The starting design is an antibody Fv set against a largely helical face of an antibiotic biosynthesis monooxygenase from Pseudomonadota. Its heavy chain supplies most of the interface, and its light chain reaches one edge. Every structure and outcome described here is a computed prediction, with no measurement of binding behind it.

Target sequence: MTTMVTLEFPMKDGMQSGFLELLGGALADTRAFDGCIKVETFSETDGSSVLLVEHWKSRKHQEAYFQWRIETGLVALIEPYMAGAPITKYYEIRAE

Starting design: VH: EVQLVESGGGLVQPGGSLRLSCAASGFDIYDRGIHWVRQAPGKGLEWVAYIFGSASRTSYADSVKGRFTISADTSKNTAYLQMNSLRAEDTAVYYCARRELNIIVGLYYWGQGTLVTVSS VL: DIQMTQSPSSLSASVGDRVTITCRASQSIGSYLAWYQQKPGKAPKLLIYSASTLASGVPSRFSGSRSGTDFTLTISSLQPEDFATYYCQQDYDTSPMLTFGQGTKVEIK

Predicted starting complex, target first:
């Protein structure tokens, strides 16, 4: 079942633009990962957060991707930019 | 219960080839990373290679790049280490290992190891 | 590359002693450090992860701490089953993905 996932990154003061540059380098691998359909990046206008909106073939595909990222150094890589833990939410796509 | 079982070790001449297997049970290697770590006799631990099963995403230590290839067959729940152009310094016990779920530091699960001896 | 330097290379101690082993990283690695115990003929066993968190089933006499780039494994009261070789391992740098210290052999007098 195709799943929409949001991943919100709370930004330390002044860190949004550097984090966006980091994402620009990293998201090619995300888009190439098994089951990834689409990734869109949004920056909050006051600089306080970055939001990824992702579409995956299933929740299981995204969870495998996330496990791969945390095993390959994601937490250490993003930690200097984070004001708090990233927030992940899973959404069912509706017909309305 | 999680188990990892290595096999395929043996005696091989320099320049030869050998394929190691890491048979997994109690979990699906599709959504897990598998590491190979080796230990030469009387020496310390050296990380060798990594694969994540669902993406065939790989990494290698510089000492083995171009000579070793890690792969996974998710239908057999098994990772492999193909070792080519073997050298005396590749003599070691080879372990496969993986992390605990959602733990980002350290390798919690280890196999028993398989010995590879490279000598004339 | 991040280098992990352990000291001492070996030590001898008596049952009941407090034992400390130090590992130094060549650069800042935060708390991305693990400690392992290895007995002859056996695979390594994870003792401590994230510098100070005990792995499941590890006795409370083991503890880990960090001061900057210096990491310490402490055994508060050495037991006969604790003589082994101990390794630190950095998990900060993904190239190489993991780097181990050279090991510290703990022998009982």
């Amino acid at each position: 079942m195709t799943t929409m996932v949001t991943l919100e990154f709370p930004m330390k003061d002044g860190m949004q633009s550097g984090f966006l540059e980091l994402l620009g380098g990293a998201l090619a691998d995300t888009r190439a990962f098994d089951g990834c359909i689409k990734v869109e990046t949004f920056s909050e206008t006051d600089g306080s957060s970055v939001l990824l909106v992702e579409h995956w073939k299933s929740r299981k595909h995204q969870e495998a991707y996330f496990q791969w990222r945390i095993e390959t150094g994601l937490v250490a890589l993003i930690e200097p930019y984070m004001a708090g833990a990233p927030i992940t939410k899973y959404y069912e796509i509706r017909a309305e | 219960e999680v188990q990892l079982v290595e096999s395929g070790g043996g005696l091989v001449q320099p320049g030869g080839s050998l394929r190691l297997s890491c048979a997994a049970s109690g979990f699906d290697i599709y959504d897990r990373g598998i590491h190979w770590v080796r230990q030469a006799p009387g020496k310390g631990l050296e990380w060798v290679a990594y694969i994540f099963g669902s993406a065939s995403r790989t990494s290698y230590a510089d000492s083995v790049k171009g000579r070793f290839t890690i792969s996974a067959d998710t239908s057999k729940n098994t990772a492999y280490l193909q070792m080519n152009s073997l050298r005396a310094e590749d003599t070691a016990v080879y372990y496969c290992a993986r992390r605990e779920l959602n733990i980002i530091v350290g390798l919690y699960y280890w196999g028993q190891g398989t010995l590879v001896t490279v000598s004339s | 590359d991040i280098q992990m330097t352990q000291s001492p290379s070996s030590l001898s101690a008596s049952v009941g002693d407090r034992v400390t082993i130090t590992c130094r990283a060549s650069q800042s690695i935060g708390s991305y450090l693990a400690w392992y115990q290895q007995k002859p003929g056996k695979a390594p066993k994870l003792l401590i992860y994230s510098a100070s968190t005990l792995a499941s089933g590890v006795p409370s006499r083991f503890s880990g701490s960090r001061s900057g780039t210096d990491f310490t494994l402490t055994i508060s009261s050495l037991q006969p089953e604790d003589f082994a070789t101990y390794y630190c391992q950095q998990d900060y740098d993904t190239s190489p993905m993991l780097t181990f210290g050279q090991g510290t052999k703990v022998e009982i007098k």

Residues are numbered sequentially along each chain, without an antibody numbering scheme. Heavy Tyr50 and Phe52 lie against the target's Trp68, while heavy Gly33 and Tyr50 hydrogen-bond to its Glu71. Heavy Tyr30 and Arg57 engage the target's Asp34 and Asp29, and light Tyr32 and Tyr92 meet its Ala76. This design is the first template, the best design so far on which each trial is built.

The first trial puts phenylalanine in place of heavy Gly33 and arginine in place of heavy Asn102, for a predicted loss. Gly33, in CDR-H1, bonds through its backbone to the target's Glu71, whereas Asn102, in CDR-H3, has no lasting contact. The variant cannot be placed reliably on the target, but a ring may well crowd a spot where the backbone comes so close.

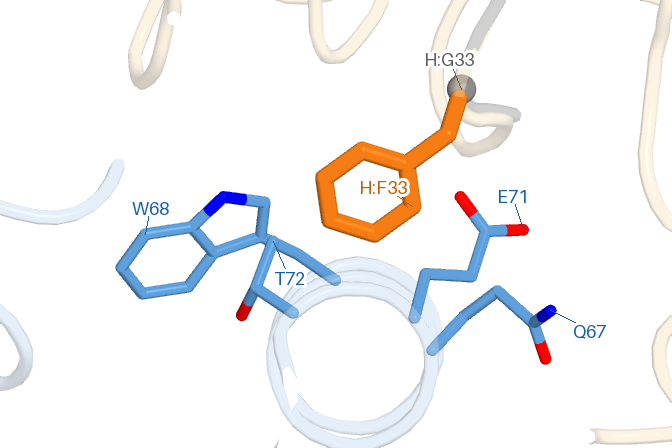
Phenylalanine in place of heavy Gly33, overlaid on the template's pose near target Gln67, Trp68, Glu71 and Thr72, with the old side chain gray, the new one orange and target residues blue. The close-ups each come from a single predicted structure, whose polar contacts are dashed; the text follows the consensus of the predictions, so the two can differ.

With phenylalanine in place of heavy Tyr30, aspartate in place of heavy Tyr50 and glutamine in place of light Tyr92, the design is a much poorer predicted binder. Its binding geometry is uncertain. Phenylalanine lacks the hydroxyl available for bonding to the target's Asp34, aspartate brings like charge toward its Glu71, and glutamine removes a ring from its Ala76. Any of these could contribute.

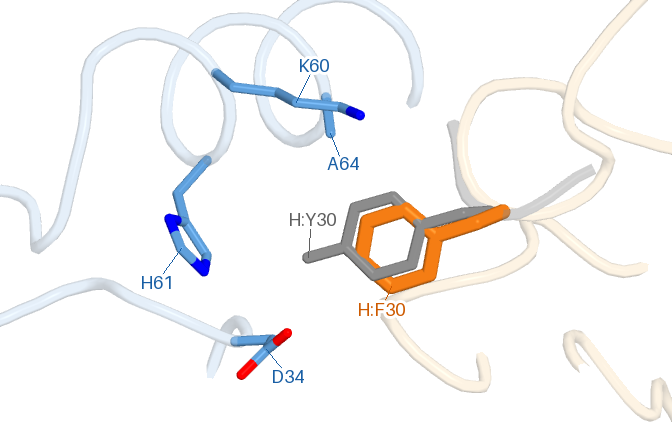
Phenylalanine in place of heavy Tyr30, overlaid on the template's pose near target Asp34, Lys60, His61 and Ala64.

Aspartate in place of heavy Tyr30, lysine in place of heavy Tyr50 and tryptophan in place of heavy Ser54 are expected to reduce affinity sharply. No dependable pose emerges. Lysine could in principle pair with the target's Glu71, but it lacks the flat face that Tyr50 presents to Trp68 and Thr72. Tryptophan also adds bulk where serine only grazes the target.

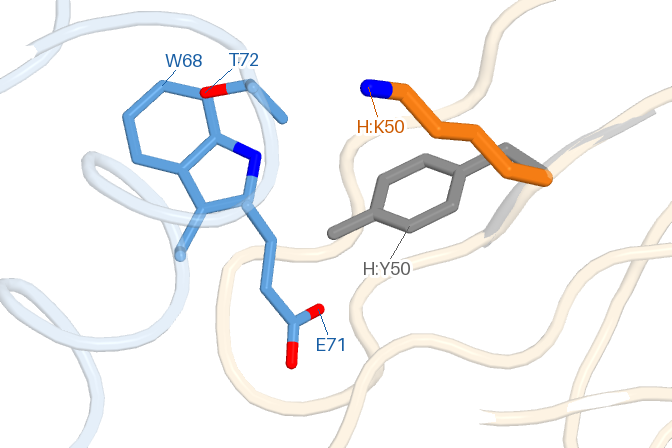
Lysine in place of heavy Tyr50, overlaid on the template's pose near target Trp68, Glu71 and Thr72.

A large predicted loss follows glutamate in place of heavy Tyr30 with asparagine in place of heavy Asp31. Both original CDR-H1 residues touch the target's Ala64, and the variant's contacts are unresolved. Exchanging a hydrogen-bond partner of the target's Asp34 for another carboxylate plausibly introduces repulsion.

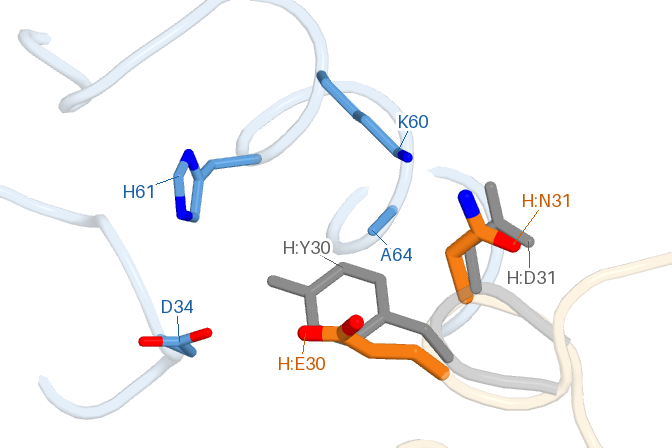
Glutamate in place of heavy Tyr30 and asparagine in place of heavy Asp31, overlaid on the template's pose near target Asp34, Lys60, His61 and Ala64.

Tyrosine in place of heavy Gly33, together with lysine in place of light Met97, is predicted to destabilize the complex greatly. Without a trustworthy pose, two explanations remain open. A ring again occupies the close approach to the target's Glu71, and a charge replaces the nonpolar CDR-L3 side chain that rests on its Thr72.

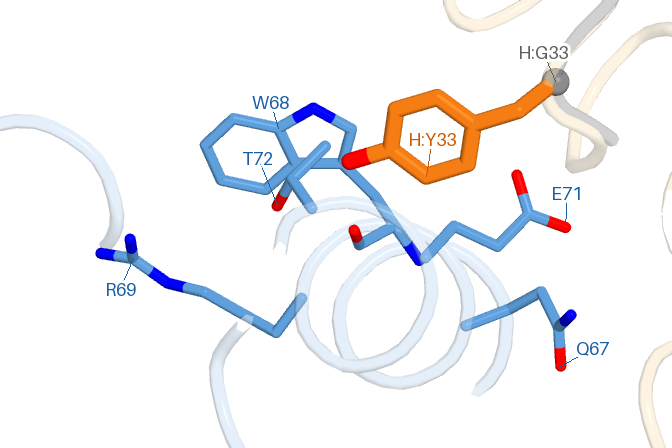
Tyrosine in place of heavy Gly33, overlaid on the template's pose near target Gln67, Trp68, Arg69, Glu71 and Thr72.

The next trial, tyrosine in place of heavy Phe52 and phenylalanine in place of light Tyr92, gives a far poorer predicted binder. Only hydroxyl groups change, yet the pose becomes unreliable. Phe52, in CDR-H2, nestles among the target's Phe33, Ala64, Gln67, Trp68 and Glu71, where an added polar group may fit badly. The light-chain change beside the target's Ala76 could share the cost.

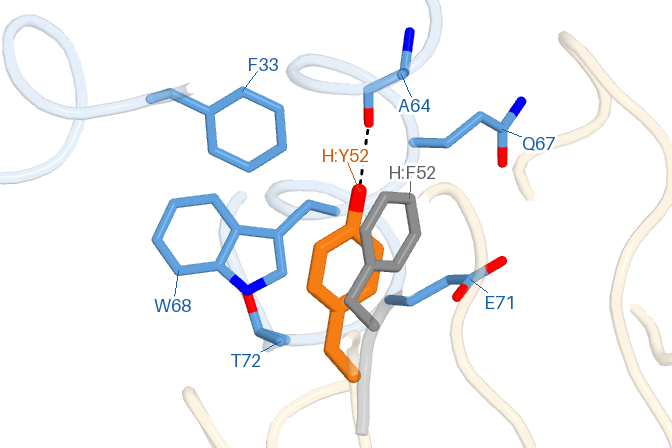
Tyrosine in place of heavy Phe52, with target Phe33, Ala64, Gln67, Trp68, Glu71 and Thr72.

Leucine in place of both heavy Tyr30 and heavy Phe52 brings a large predicted loss and no settled arrangement. Leucine is hydrophobic, but it can neither hydrogen-bond to the target's Asp34 through its side chain nor offer a ring to Phe33 and Trp68. Shape probably matters here as well as nonpolar character.

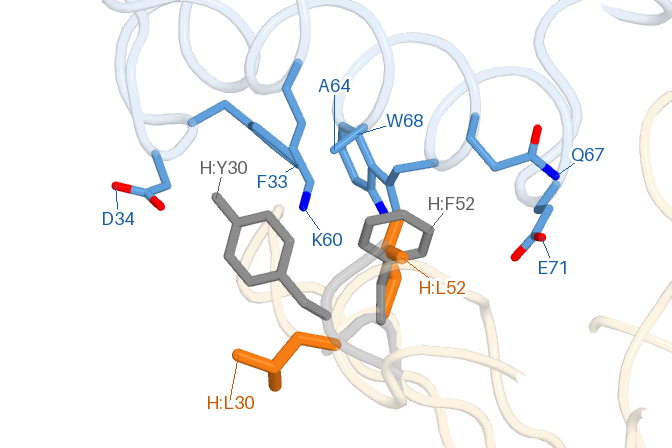
Leucine in place of heavy Phe52 and heavy Tyr30, overlaid on the template's pose near target Phe33, Asp34, Lys60, Ala64, Gln67, Trp68 and Glu71.

Lysine in place of heavy Arg57 and glutamate in place of light Met97 are expected to reduce affinity. Arg57 forms a salt bridge with the target's Asp29, bonds to its backbone and leans on Trp68. Lysine preserves the charge, whereas glutamate introduces one beside the target's Thr72. The variant's pose is too doubtful to show which matters.

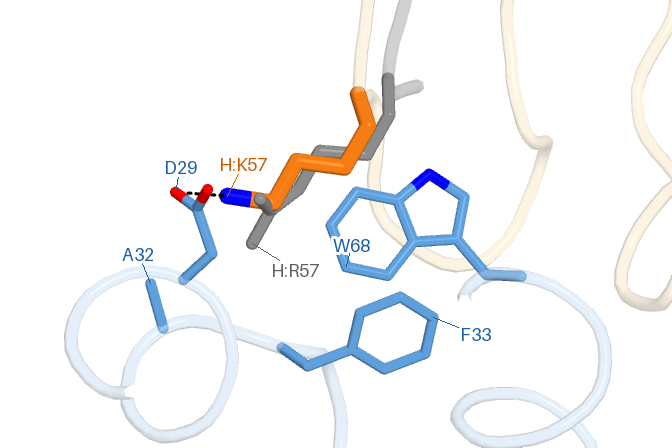
Lysine in place of heavy Arg57, with target Asp29, Ala32, Phe33 and Trp68.

Serine in place of heavy Tyr30 and tryptophan in place of heavy Tyr50 leave predicted affinity essentially unchanged. Serine gives up the tyrosine's contacts, while tryptophan still covers the target's Trp68 and Thr72 and bonds to Glu71. Heavy Asp31 gains a salt bridge to the target's Lys60, and heavy His35 and Arg99 gain polar links to its Glu71. The heavy Gly33 bond and the CDR-H2 contacts with the target's Phe33 disappear. These shifts seem to cancel, and the template stays as it is.

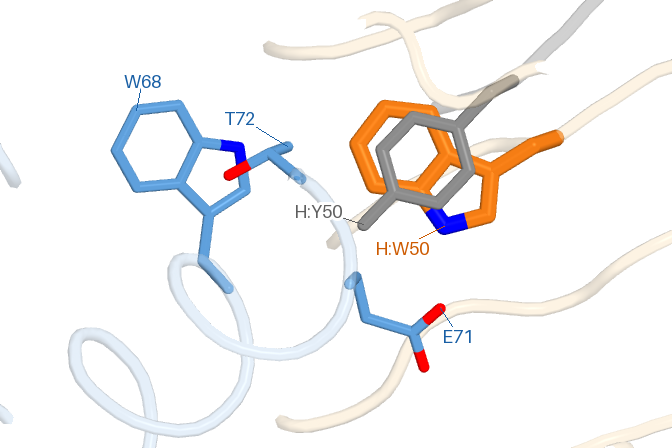
Tryptophan in place of heavy Tyr50, with target Trp68, Glu71 and Thr72.

Glutamine in place of heavy Asp28, tryptophan in place of heavy Asp31 and valine in place of heavy Phe52 make a much poorer predicted binder. Its placement is undetermined. Two acids vanish near the target's Lys60, bulk arrives beside its Ala64, and valine is probably too short to fill the space of the phenyl ring.

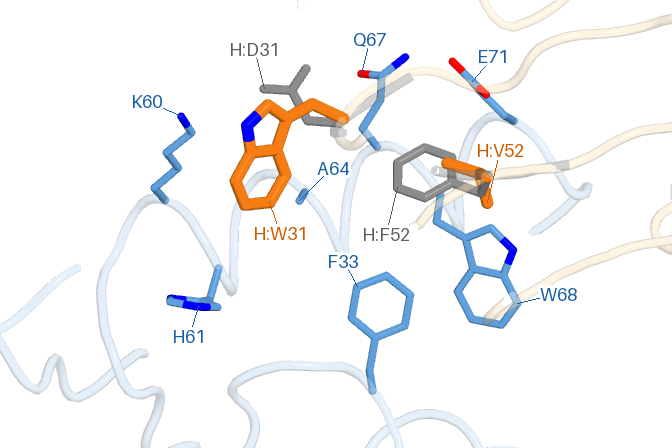
Valine in place of heavy Phe52 and tryptophan in place of heavy Asp31, overlaid on the template's pose near target Phe33, Lys60, His61, Ala64, Gln67, Trp68 and Glu71.

Alanine in place of heavy Ser54 and asparagine in place of light Asp91 yield a predicted gain. Where serine made only glancing contact, alanine rests on the target's Phe33 and forms a backbone-to-backbone hydrogen bond with Asp34. Light Asn91 just reaches the target's Glu71, so removing the charge may ease repulsion. Heavy Ala55 now meets the target's Trp68 and heavy Asn102 bonds to its Gln67, although heavy Phe52 loses its contacts with Phe33 and Ala64, and heavy Arg57 its bond to the Asp29 backbone. Both substitutions enter the template.

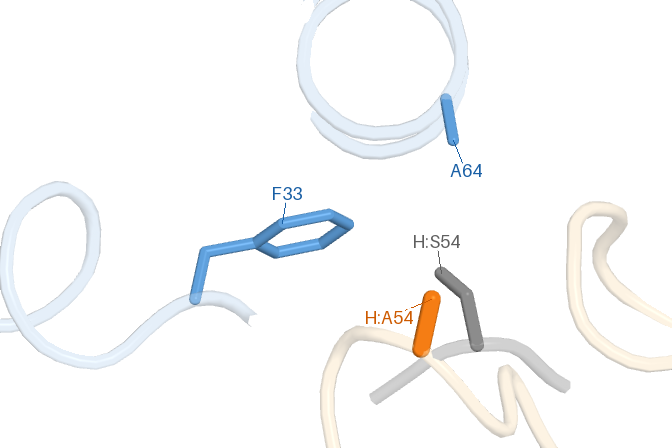
Alanine in place of heavy Ser54, with target Phe33 and Ala64.

On this template, arginine in place of heavy Tyr30 and methionine in place of heavy Phe52 are predicted to destabilize the complex severely. Arginine might seem suited to the target's Asp34, tyrosine's bonding partner, but no credible pose supports that pairing. Flexible methionine may be a poor stand-in for a rigid ring against the target's Gln67, Trp68 and Glu71.

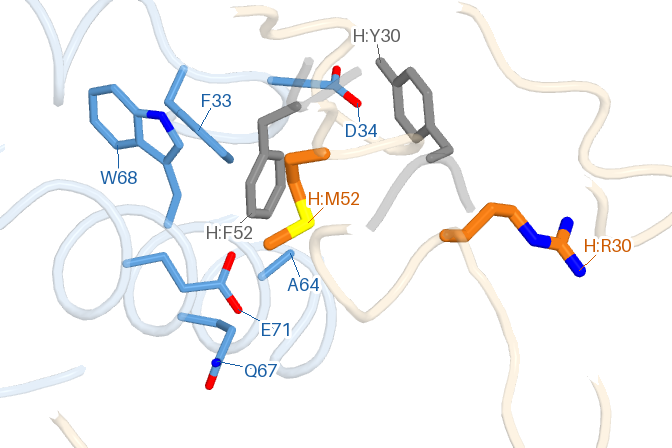
Methionine in place of heavy Phe52 and arginine in place of heavy Tyr30, with target Phe33, Asp34, Ala64, Gln67, Trp68 and Glu71.

For asparagine in place of heavy Gly33 and threonine in place of light Asp93, the result is a large predicted loss. The pose is again unresolved. Asp93 has no steady hold on the target, which points suspicion toward position 33, where even a modest side chain may disturb the backbone bond to the target's Glu71.

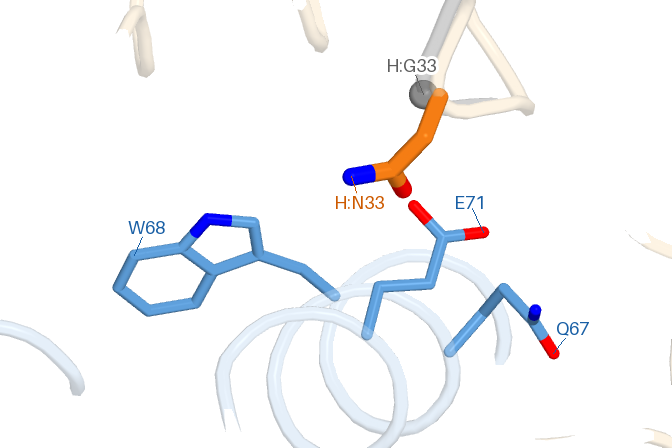
Asparagine in place of heavy Gly33, overlaid on the template's pose near target Gln67, Trp68 and Glu71.

Lysine in place of heavy Arg57, now with histidine in place of heavy Arg99, is expected to enhance affinity. Lysine keeps the salt bridge to the target's Asp29 and the contact with Trp68. Histidine stays against the target's Glu71 but loses arginine's bond to its backbone. Heavy Phe52 regains the target's Phe33, and heavy Tyr30 settles against its Asp34, suggesting a better overall fit. Both changes join the template. The earlier loss with lysine therefore probably reflects its companion, light Glu97, or the different template.

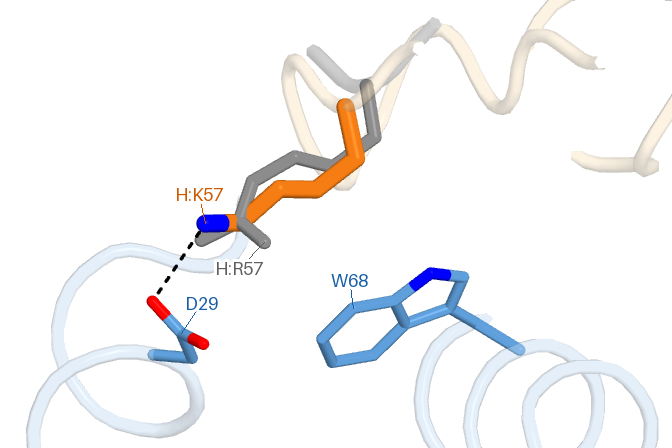
Lysine in place of heavy Arg57, with target Asp29 and Trp68.

Leucine in place of heavy His99 and proline in place of heavy Ile104 produce a better predicted binder, and both are kept. Leucine lies against the target's Glu71 as histidine did, while proline only brushes the Ile70 that isoleucine rested on. The contacts do not explain the gain, though proline may stiffen CDR-H3 in a useful shape.

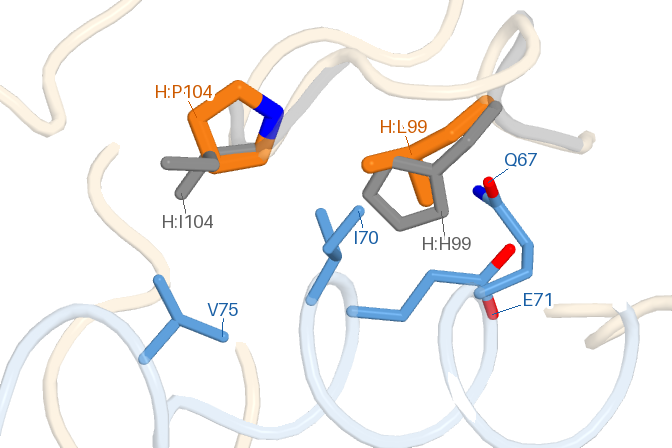
Leucine in place of heavy His99 and proline in place of heavy Ile104, with target Gln67, Ile70, Glu71 and Val75.

Leucine in place of heavy Asn102, with glycine in place of both light Asp93 and light Ser95, is predicted to stabilize the complex. Leucine retains the backbone bond to the target's Gln67 and adds nonpolar contact with Phe66 and Ile70. Neither original light residue held the target steadily, but Gly95 now bonds backbone to backbone with its Thr72, and Gly93 skims Thr72 and Gly73. Hydrophobic burial and a closer CDR-L3 may both help, and all three substitutions are adopted.

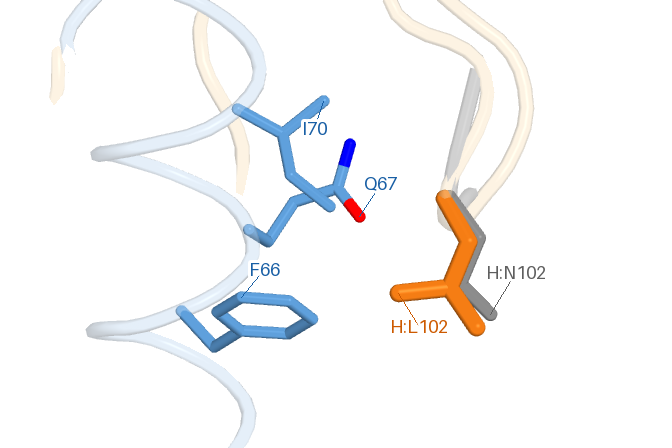
Leucine in place of heavy Asn102, with target Phe66, Gln67 and Ile70.

This design is the best overall, a far better predicted binder than the start, with a confidently modelled interface. It carries heavy Ala54, Lys57, Leu99, Leu102 and Pro104, and light Asn91, Gly93 and Gly95.

Final design: VH: EVQLVESGGGLVQPGGSLRLSCAASGFDIYDRGIHWVRQAPGKGLEWVAYIFGAASKTSYADSVKGRFTISADTSKNTAYLQMNSLRAEDTAVYYCARLELLIPVGLYYWGQGTLVTVSS VL: DIQMTQSPSSLSASVGDRVTITCRASQSIGSYLAWYQQKPGKAPKLLIYSASTLASGVPSRFSGSRSGTDFTLTISSLQPEDFATYYCQQNYGTGPMLTFGQGTKVEIK

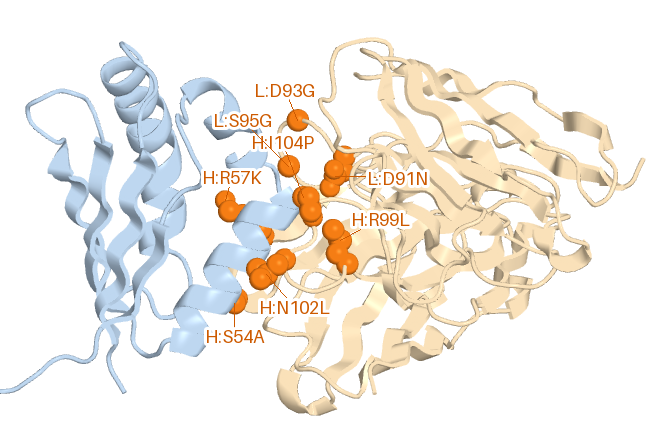
The whole final complex, with the target pale blue, the binder pale orange and side chains that differ from the start as orange spheres.

The predictions favor an aromatic core against the target's Trp68 and Glu71: phenylalanine at heavy 52 and a hydrogen-bonding ring at heavy 50, with glycine at heavy 33 allowing a close backbone approach. Around it they favor alanine at heavy 54 and 55 by the target's Phe33, a positive charge at heavy 57 for its Asp29, and leucine at heavy 99 and 102 along its helix from Phe66 to Glu71. Heavy Tyr30 serves the target's Asp34, though serine is tolerated alongside heavy Trp50. Light Gly95 and Pro96 fit against the target's Thr72, light Tyr32 and Tyr92 cover its Ala76, and light Tyr32 also bonds to its Glu79.

The predictions disfavor variants with a side chain at heavy 33, any tested replacement of heavy Phe52, an acid at heavy 30, or a charge at heavy 50 or light 97. Because every substitution is tried in company, these preferences are inferences from combinations.